The target is a PqqD family protein from Bacillaceae.

Target sequence (residues cited without a prefix): MLLNEELARDCFYQVNKENTCKELNSQMYIWNQQNNTYYKIGEIGTVIWEYCKYPISEQQIVAMLMEDYEVSKEECEQQVEYFLAELLADNLLVKVDLKGCLE

Starting antibody Fv (heavy chain H: and light chain L:, each numbered sequentially): VH: EVQLVQSGAEVKKPGSSVKVSCKASGGTFSNYAISWVRQAPGQGLEWMGGINPLFGTTNYAQKFQGRVTITADESTSTAYMELSSLRSEDTAVYYCARGRNLLLWFLFDSWGQGTLVTVSS VL: NFMLTQPHSVSESPGKTVTISCTRSSGSEEFLVVYWYQQRPGSAPTTVIYRINERPSGVPDRFSGSIDSSSNSASLTISGLKTEDEADYYCQSLDFSLDAAVFGGGTKLTVL

Computed backbone of the complex, before any changes:
């Protein structure tokens, strides 16, 4: 209950479904038709991308990564924040309009 | 505003190794991939490999696999390229180049001044 | 894996327009992505085209790029040629089978 209320106050993100994720030579790329280019997202970026197939908050992404990887919370938060910002800047990720979250 | 400053020219013997540095200024070092590209005299550009400092991953061109090592030191904002078992055909200008961002690291938006490495007996 | 083919040289008069081609060899099923770099004698390369229609800050709009998927090729077009445009020009693409950048052989542009 309390955790669900915290999640309702967070901004949520989801992959922009207009982009295509491809695995090429064991590397993950996103094809963006609007930009006519491939974005290399790497191994950790692929995990984050898979989490973002459904609406998810930054805090949820950090929590899930920390269950699977040995990383400090501070380092993980910084890495996730930067990665999400890069995806948003080129419209690979979108903000999901949940109550109290602005796009 | 971004500057990539490389170490000075070197003269090496065949069979030895060279380590070229590339110090970045402007922006956050770990937000950008660094690639190494060489150019033999009178020849074109040849990609050697690169490093993503944020995730600590490297990728090397097949031609140089086993001879090249690319590293980065975030505390000094410096990337390094070491090429071992040098041959005369390794004589070239070696450039570092910065990818535009974490995801576009094959799109080089800044280049170092180049480091001439001459391999001669 | 593939090669990118450019003409060895092109020349044209000041004020005119030149087009430099870049053709990817057959065998790739992925979309063609091409970036363009300028290298003046004795200098490091600089980026002139980020994507099909996108230029870095400071690159004049007389530089433009295009992709022709049907011919598996890209073009750099420079209109209103100036003597300062005299340089070597390289196209570059991605070879996903090698996870590597691939450069064309370069084109020497002479402005007469």
């Amino acid at each position: 209950m309390l955790l669900n209320e915290e999640l309702a106050r967070d901004c949520f993100y989801q992959v922009n479904k207009e982009n295509t994720c491809k695995e090429l030579n064991s590397q993950m790329y996103i094809w963006n038709q609007q930009n006519n280019t491939y974005y290399k997202i790497g191994e950790i970026g692929t995990v984050i991308w898979e989490y973002c197939k459904y609406p998810i908050s930054e805090q949820q992404i950090v929590a899930m990564l920390m269950e699977d990887y040995e990383v400090s919370k501070e380092e993980c938060e910084q890495q996730v924040e930067y990665f999400l910002a890069e995806l948003l800047a080129d419209n690979l990720l979108v903000k999901v309009d949940l109550k109290g979250c602005l796009e | 505003e971004v500057q990539l400053v490389q170490s000075g020219a070197e003269v090496k013997k065949p069979g030895s190794s060279v380590k070229v540095s590339c110090k970045a200024s402007g922006g956050t070092f770990s937000n950008y991939a660094i690639s190494w590209v060489r150019q033999a005299p009178g020849q074109g550009l040849e990609w050697m490999g690169g490093i993503n400092p944020l995730f600590g991953t490297t990728n090397y061109a097949q031609k140089f696999q086993g001879r090249v090592t690319i590293t980065a030191d975030e505390s000094t904002s410096t990337a390094y390229m070491e090429l071992s078992s040098l041959r005369s055909e390794d004589t070239a200008v070696y450039y570092c180049a910065r990818g535009r961002n974490l995801l576009l690291w094959f799109l080089f938006d800044s280049w170092g001044q180049g480091t001439l490495v001459t391999v001669s007996s | 894996n593939f090669m990118l083919t450019q003409p060895h040289s092109v020349s044209e008069s000041p004020g005119k327009t030149v087009t430099i081609s870049c053709t990817r060899s057959s065998g790739s099923e992925e979309f063609l992505v091409v970036y363009w770099y300028q290298q003046r004698p004795g200098s490091a390369p600089t980026t002139v085209i980020y994507r099909i229609n996108e230029r870095p800050s400071g690159v004049p709009d007389r530089f433009s790029g295009s992709i022709d998927s049907s011919s598996n090729s890209a073009s750099l077009t420079i209109s209103g040629l100036k003597t300062e445009d005299e340089a070597d020009y390289y196209c570059q693409s991605l070879d996903f089978s090698l996870d590597a950048a691939v450069f064309g052989g370069g084109t020497k542009l002479t402005v007469l």

Every structure and effect on binding described here is a computed estimate, plausible perhaps, but never measured.

The first candidate combines L:p.Glu30Phe in CDR-L1 with L:p.Arg51Gln in CDR-L2 and is predicted to be deleterious. In the parent sequence, L:Glu30 forms a salt bridge with the target's Lys22, hydrogen-bonds to Tyr38 and rests against Leu24, while L:Arg51 pairs with Asp90. The candidate cannot be placed reliably on the target. Removing two charge pairs is a likely cause, though their separate costs are unknown.

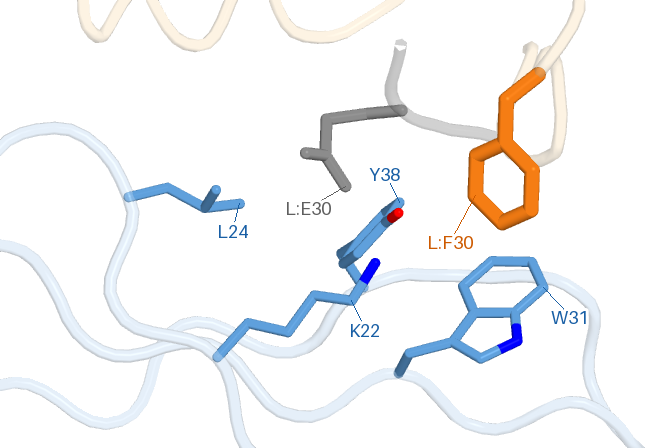
L:p.Glu30Phe is overlaid on the parent pose near Lys22, Leu24, Trp31 and Tyr38, with the old side chain gray, the new one orange and target residues blue. Throughout, dashed lines are the polar contacts of just the one model drawn; a bond that most other predictions lack is treated as absent in the text.

H:p.Leu103Gln, in CDR-H3, is predicted to be strongly deleterious. The leucine sits among Tyr39, Ile41, Phe83, Glu86 and Leu87, and its backbone hydrogen-bonds to that of Lys40. Glutamine yields no dependable pose, suggesting that this largely hydrophobic pocket between strand and helix tolerates a polar amide poorly.

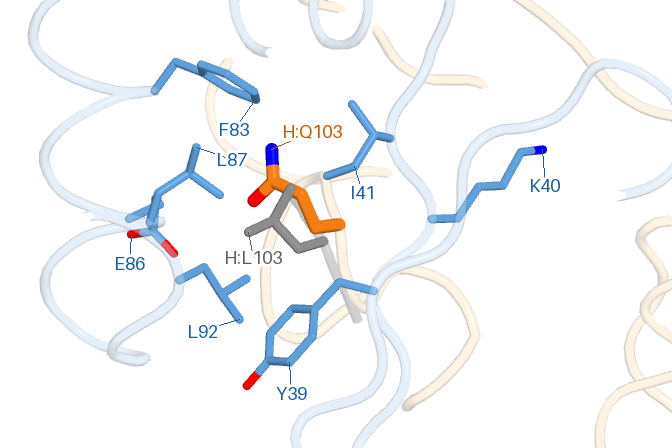
H:p.Leu103Gln is shown among Tyr39, Ile41, Phe83 and Leu87.

For L:p.Leu98Thr, in CDR-L3, the predicted effect is deleterious. The leucine only grazes Asn25, and the threonine variant's placement is uncertain. So marginal a contact does not explain the result.

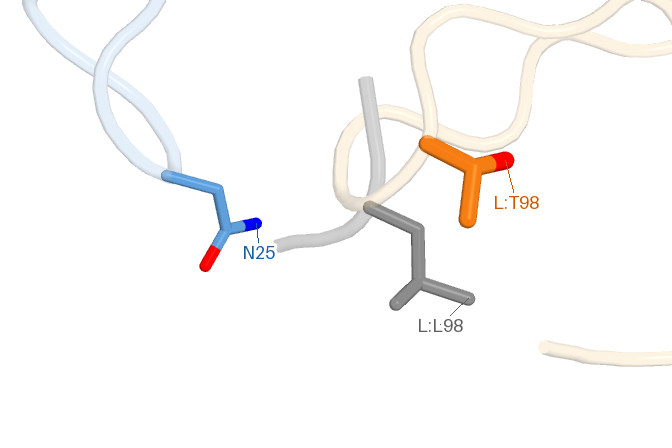
L:p.Leu98Thr appears beside Asn25.

Together, H:p.Ser30Arg in CDR-H1 and H:p.Trp105Pro in CDR-H3 are predicted to be strongly beneficial. The serine has no consistent contact, whereas arginine just reaches Gln78. Proline lies against Lys40, as tryptophan does in the parent. Elsewhere, the H:Asn31 backbone gains a hydrogen bond to Tyr82, and L:Asp99 loses one to Tyr29. Proline may stiffen the loop that carries H:Leu103, but neither substitution is tested alone. Both enter the parent sequence.

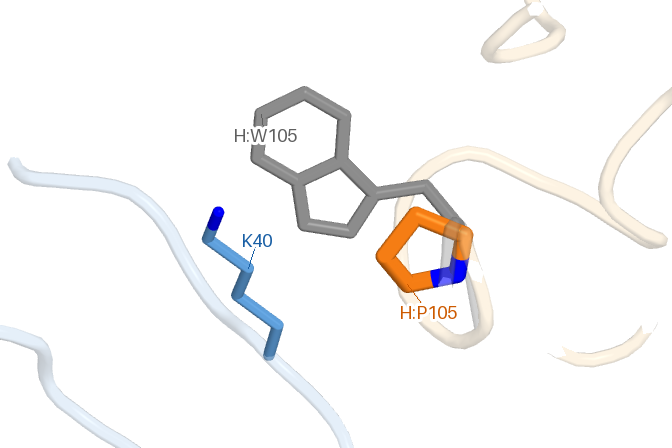
H:p.Trp105Pro is drawn next to Lys40.

Pairing L:p.Val33Tyr in CDR-L1 with L:p.Leu98Thr is predicted to be deleterious. Tyrosine keeps valine's contact with Tyr38 without adding a partner, and threonine gives up the faint contact with Asn25. L:Leu94 and L:Asp99 pick up Tyr29, but the L:Leu32 backbone loses its hydrogen bond to Asn36. The threonine, unfavorable alone in the starting sequence, may contribute here too.

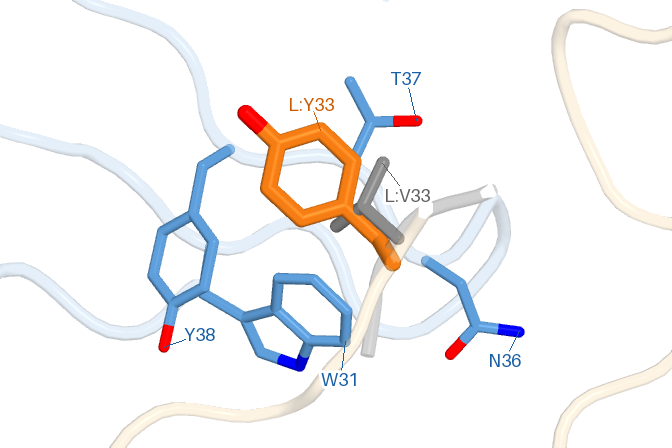
L:p.Val33Tyr is shown with Trp31, Asn36, Thr37 and Tyr38.

A candidate carrying H:p.Leu102Trp in CDR-H3 and L:p.Tyr35Thr in CDR-L1 is predicted to be deleterious. Where leucine skims Lys40 and Tyr82, tryptophan presses against Ile41, Tyr82 and Phe83. Threonine loses tyrosine's light touch on Thr37. Other contacts form with Thr37 and Tyr29, but H:Leu103 leaves Glu86, L:Leu32 leaves Asn36 and L:Arg51 leaves Asn35. The new packing may come at the expense of the surrounding fit.

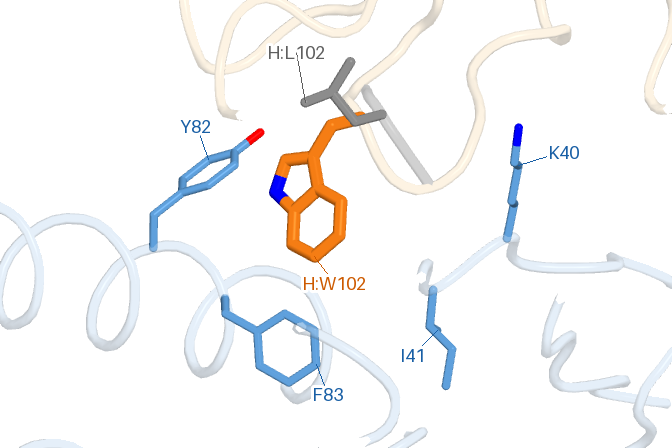
H:p.Leu102Trp appears with Lys40, Ile41, Tyr82 and Phe83.

The prediction for L:p.Leu32Asn in CDR-L1 with L:p.Asp99Lys in CDR-L3 is strongly deleterious. In the parent sequence, L:Leu32 bonds to Asn36 through its backbone, and L:Asp99 forms a salt bridge with Lys40. No trustworthy complex emerges. Lysine would put one positive charge near another, a plausible penalty, although the asparagine may also matter.

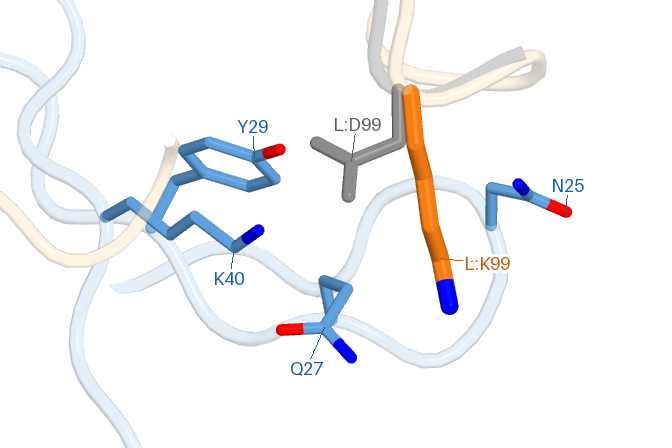
L:p.Asp99Lys is overlaid on the parent pose near Asn25, Gln27, Tyr29 and Lys40.

Two CDR-H3 substitutions, H:p.Leu102Tyr and H:p.Leu104Ile, are jointly predicted to be strongly deleterious. Tyrosine replaces glancing contacts with packing against Tyr82 and Phe83, and isoleucine keeps Tyr39 while adding Thr37. L:Asp99 regains its bond to Tyr29, but L:Glu30 stops packing against Tyr38 and L:Leu32 loses its bond to Asn36. These losses suggest a disturbed CDR-L1, though they hardly explain the size of the effect.

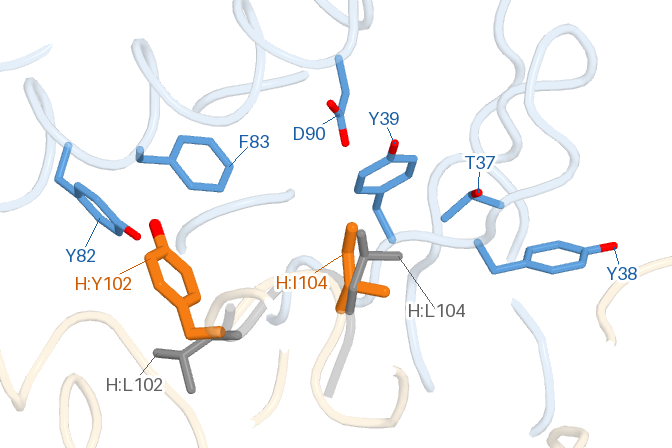
H:p.Leu104Ile and H:p.Leu102Tyr are shown with Thr37, Tyr39, Tyr82 and Phe83.

Combining H:p.Leu103Val with L:p.Phe31Leu in CDR-L1 is predicted to be strongly deleterious. In the parent sequence, H:Leu103 occupies the hydrophobic pocket and L:Phe31 lies against Trp31 and Tyr38. The candidate has no reliable pose. Smaller side chains may underfill either site or both.

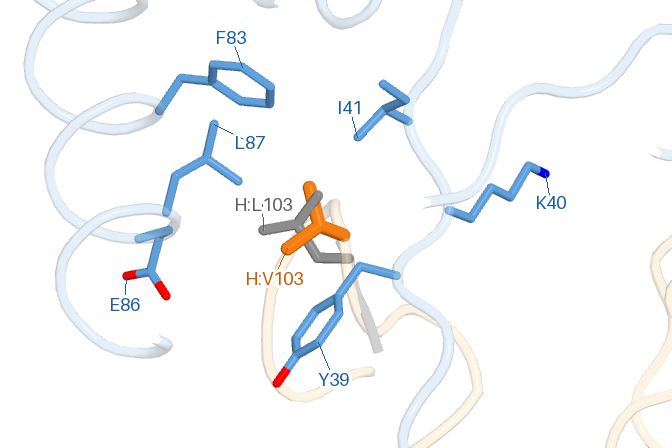
H:p.Leu103Val is drawn among Tyr39, Ile41, Phe83 and Leu87.

On its own, L:p.Leu32Asp is predicted to be strongly deleterious. The position trades its backbone bond to Asn36 for contact with Trp31. Meanwhile, L:Phe31 comes away from Trp31, and L:Glu30 loses its packing with Leu24 and Tyr38. The aspartate probably rearranges CDR-L1, and gains elsewhere at Tyr82, Thr37 and Tyr29 do not compensate.

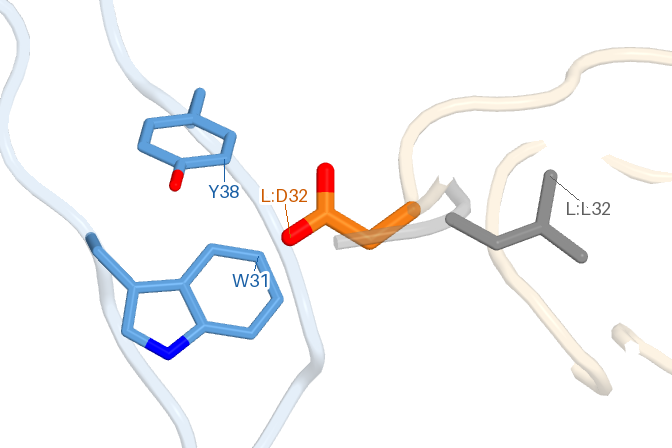
L:p.Leu32Asp appears near Trp31 and Tyr38.

For H:p.Leu103Trp with L:p.Val33Asn, the predicted effect is strongly deleterious. Tryptophan adds packing with Lys40 and Tyr82 but loses Ile41. Asparagine exchanges valine's packing against Tyr38 for contact with Thr37 and hydrogen bonds to the Asn36 and Tyr38 backbones. L:Leu32 settles against those two residues, while L:Glu30 and L:Phe31 lose the same packing as in the previous candidate. That recurring loss may matter, but neither substitution can be singled out.

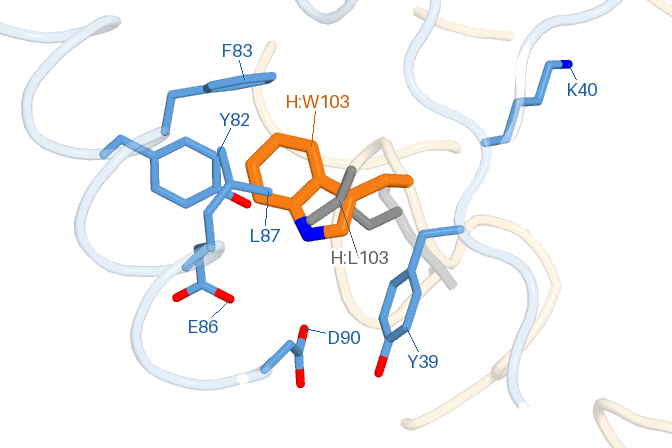
H:p.Leu103Trp is shown with Tyr39, Lys40, Tyr82 and Phe83.

H:p.Phe55Tyr in CDR-H2 and L:p.Ser97Asp in CDR-L3 are together predicted to be beneficial. Phenylalanine has no consistent contact in this parent, and tyrosine only brushes Ile44. Aspartate keeps serine's backbone bond to Asn25. H:Arg30 gains a salt bridge with Glu75, while H:Asn31 loses its bond to Tyr82. The local contacts explain little, so the benefit may be indirect. Both substitutions are carried forward.

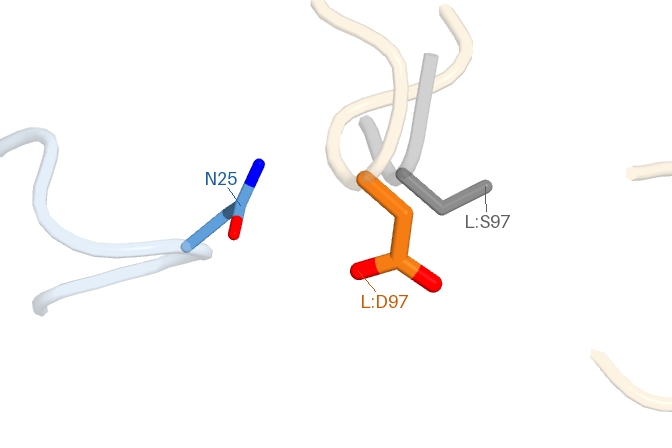
L:p.Ser97Asp is drawn beside Asn25.

Introducing H:p.Asn101His in CDR-H3 alongside L:p.Asp97Thr is predicted to be strongly deleterious. Histidine, like asparagine, touches and hydrogen-bonds to Glu86, and threonine preserves the backbone bond to Asn25. The H:Arg30 salt bridge with Glu75 disappears as the H:Asn31 bond to Tyr82 returns. These shifts do not account for so large a penalty.

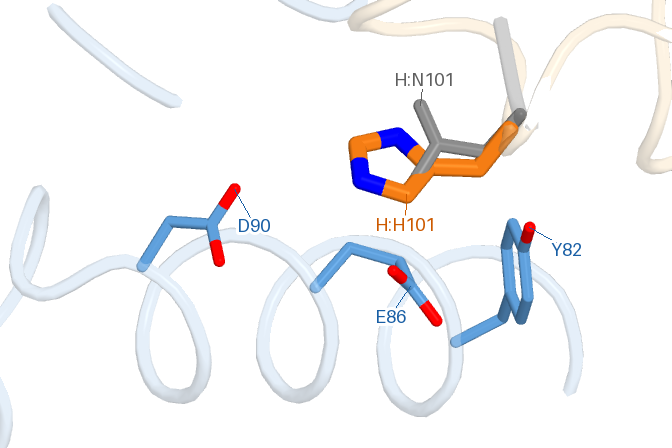
H:p.Asn101His appears with Tyr82, Glu86 and Asp90.

The single substitution H:p.Leu103Tyr is predicted to be beneficial. Tyrosine retains all of leucine's contacts, including Ile41, which tryptophan loses, and adds packing against Lys40 and Tyr82. Along the helix, H:Arg30 hydrogen-bonds to Gln78, the H:Asn31 backbone bonds to Tyr82, and H:Leu54 meets Gln79. The ring appears to fill the pocket more completely. It joins the parent sequence.

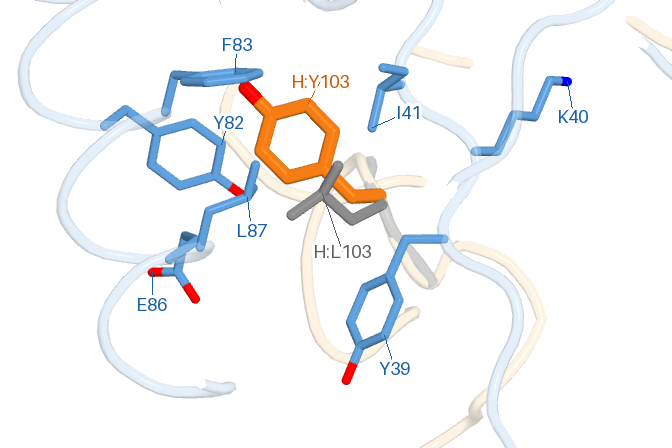
H:p.Leu103Tyr is shown among Tyr39, Lys40, Ile41, Tyr82, Phe83, Glu86 and Leu87.

A candidate with H:p.Tyr55Arg and H:p.Pro105Glu is predicted to be strongly deleterious. Arginine forfeits tyrosine's hydrogen bond to Gln79 and brings a positive charge close to Lys40. Glutamate replaces proline's packing against Lys40 with a salt bridge. Repulsion, a looser CDR-H3 or both may outweigh the new charge pair.

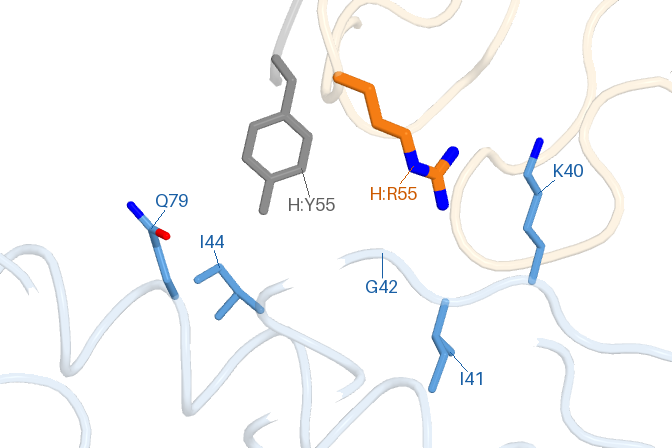
H:p.Tyr55Arg is drawn near Lys40, Ile44 and Gln79.

For H:p.Tyr103Leu with H:p.Leu104Ser, the prediction is strongly deleterious. Leucine keeps the backbone bond to Lys40 but loses packing with Lys40, Tyr82 and Leu87. Serine scarcely reaches Tyr39, against which H:Leu104 rests in the parent. H:Leu54 and H:Tyr55 leave Gln79, and H:Leu102 loses its backbone bond to Tyr82. The earlier preference for H:Tyr103 probably explains part of the penalty, and serine may add to it.

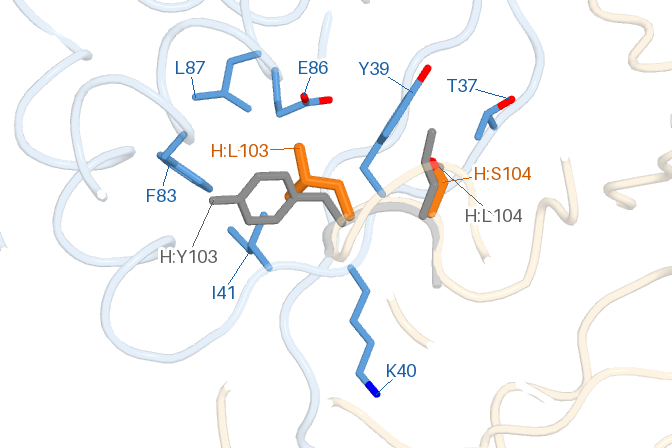
H:p.Tyr103Leu and H:p.Leu104Ser appear with Tyr39, Lys40, Phe83 and Leu87.

The best sequence overall carries H:p.Ser30Arg, H:p.Phe55Tyr, H:p.Leu103Tyr, H:p.Trp105Pro and L:p.Ser97Asp. Relative to the start, this set is predicted to be strongly beneficial, with a confidently modelled interface.

Final Fv: VH: EVQLVQSGAEVKKPGSSVKVSCKASGGTFRNYAISWVRQAPGQGLEWMGGINPLYGTTNYAQKFQGRVTITADESTSTAYMELSSLRSEDTAVYYCARGRNLYLPFLFDSWGQGTLVTVSS VL: NFMLTQPHSVSESPGKTVTISCTRSSGSEEFLVVYWYQQRPGSAPTTVIYRINERPSGVPDRFSGSIDSSSNSASLTISGLKTEDEADYYCQSLDFDLDAAVFGGGTKLTVL

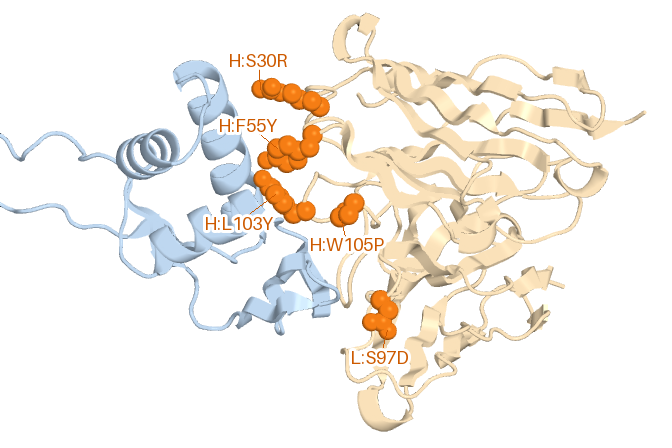
The final complex shows the target in pale blue and the binder in pale orange, with side chains that differ from the start as orange spheres.

The predictions favor a binder that anchors H:103 in the pocket lined by Tyr39, Ile41, Phe83 and Leu87, with its backbone paired to Lys40. Tyrosine is preferred to leucine there, and leucine strongly to glutamine. Around this anchor, the favored sequence keeps hydrophobic H:Leu104 on Tyr39, H:Pro105 on Lys40 and the H:Asn101 amide on Glu86. H:Arg30 and H:Tyr55 supply polar contacts to Glu75, Gln78 and Gln79, though neither is tested alone.

On the light chain, they favor aromatic L:Phe31 and L:Phe96 over the strand surface around Tyr38, and complementary charges: L:Glu30 with Lys22, L:Arg51 with Asp90, and L:Asp99 with Lys40. Single substitutions argue against aspartate at L:32 and threonine at L:98. Paired substitutions argue more tentatively against positive charge near Lys40, aromatic bulk at H:102, valine or tryptophan at H:103, and new contacts gained at the cost of CDR-L1 packing.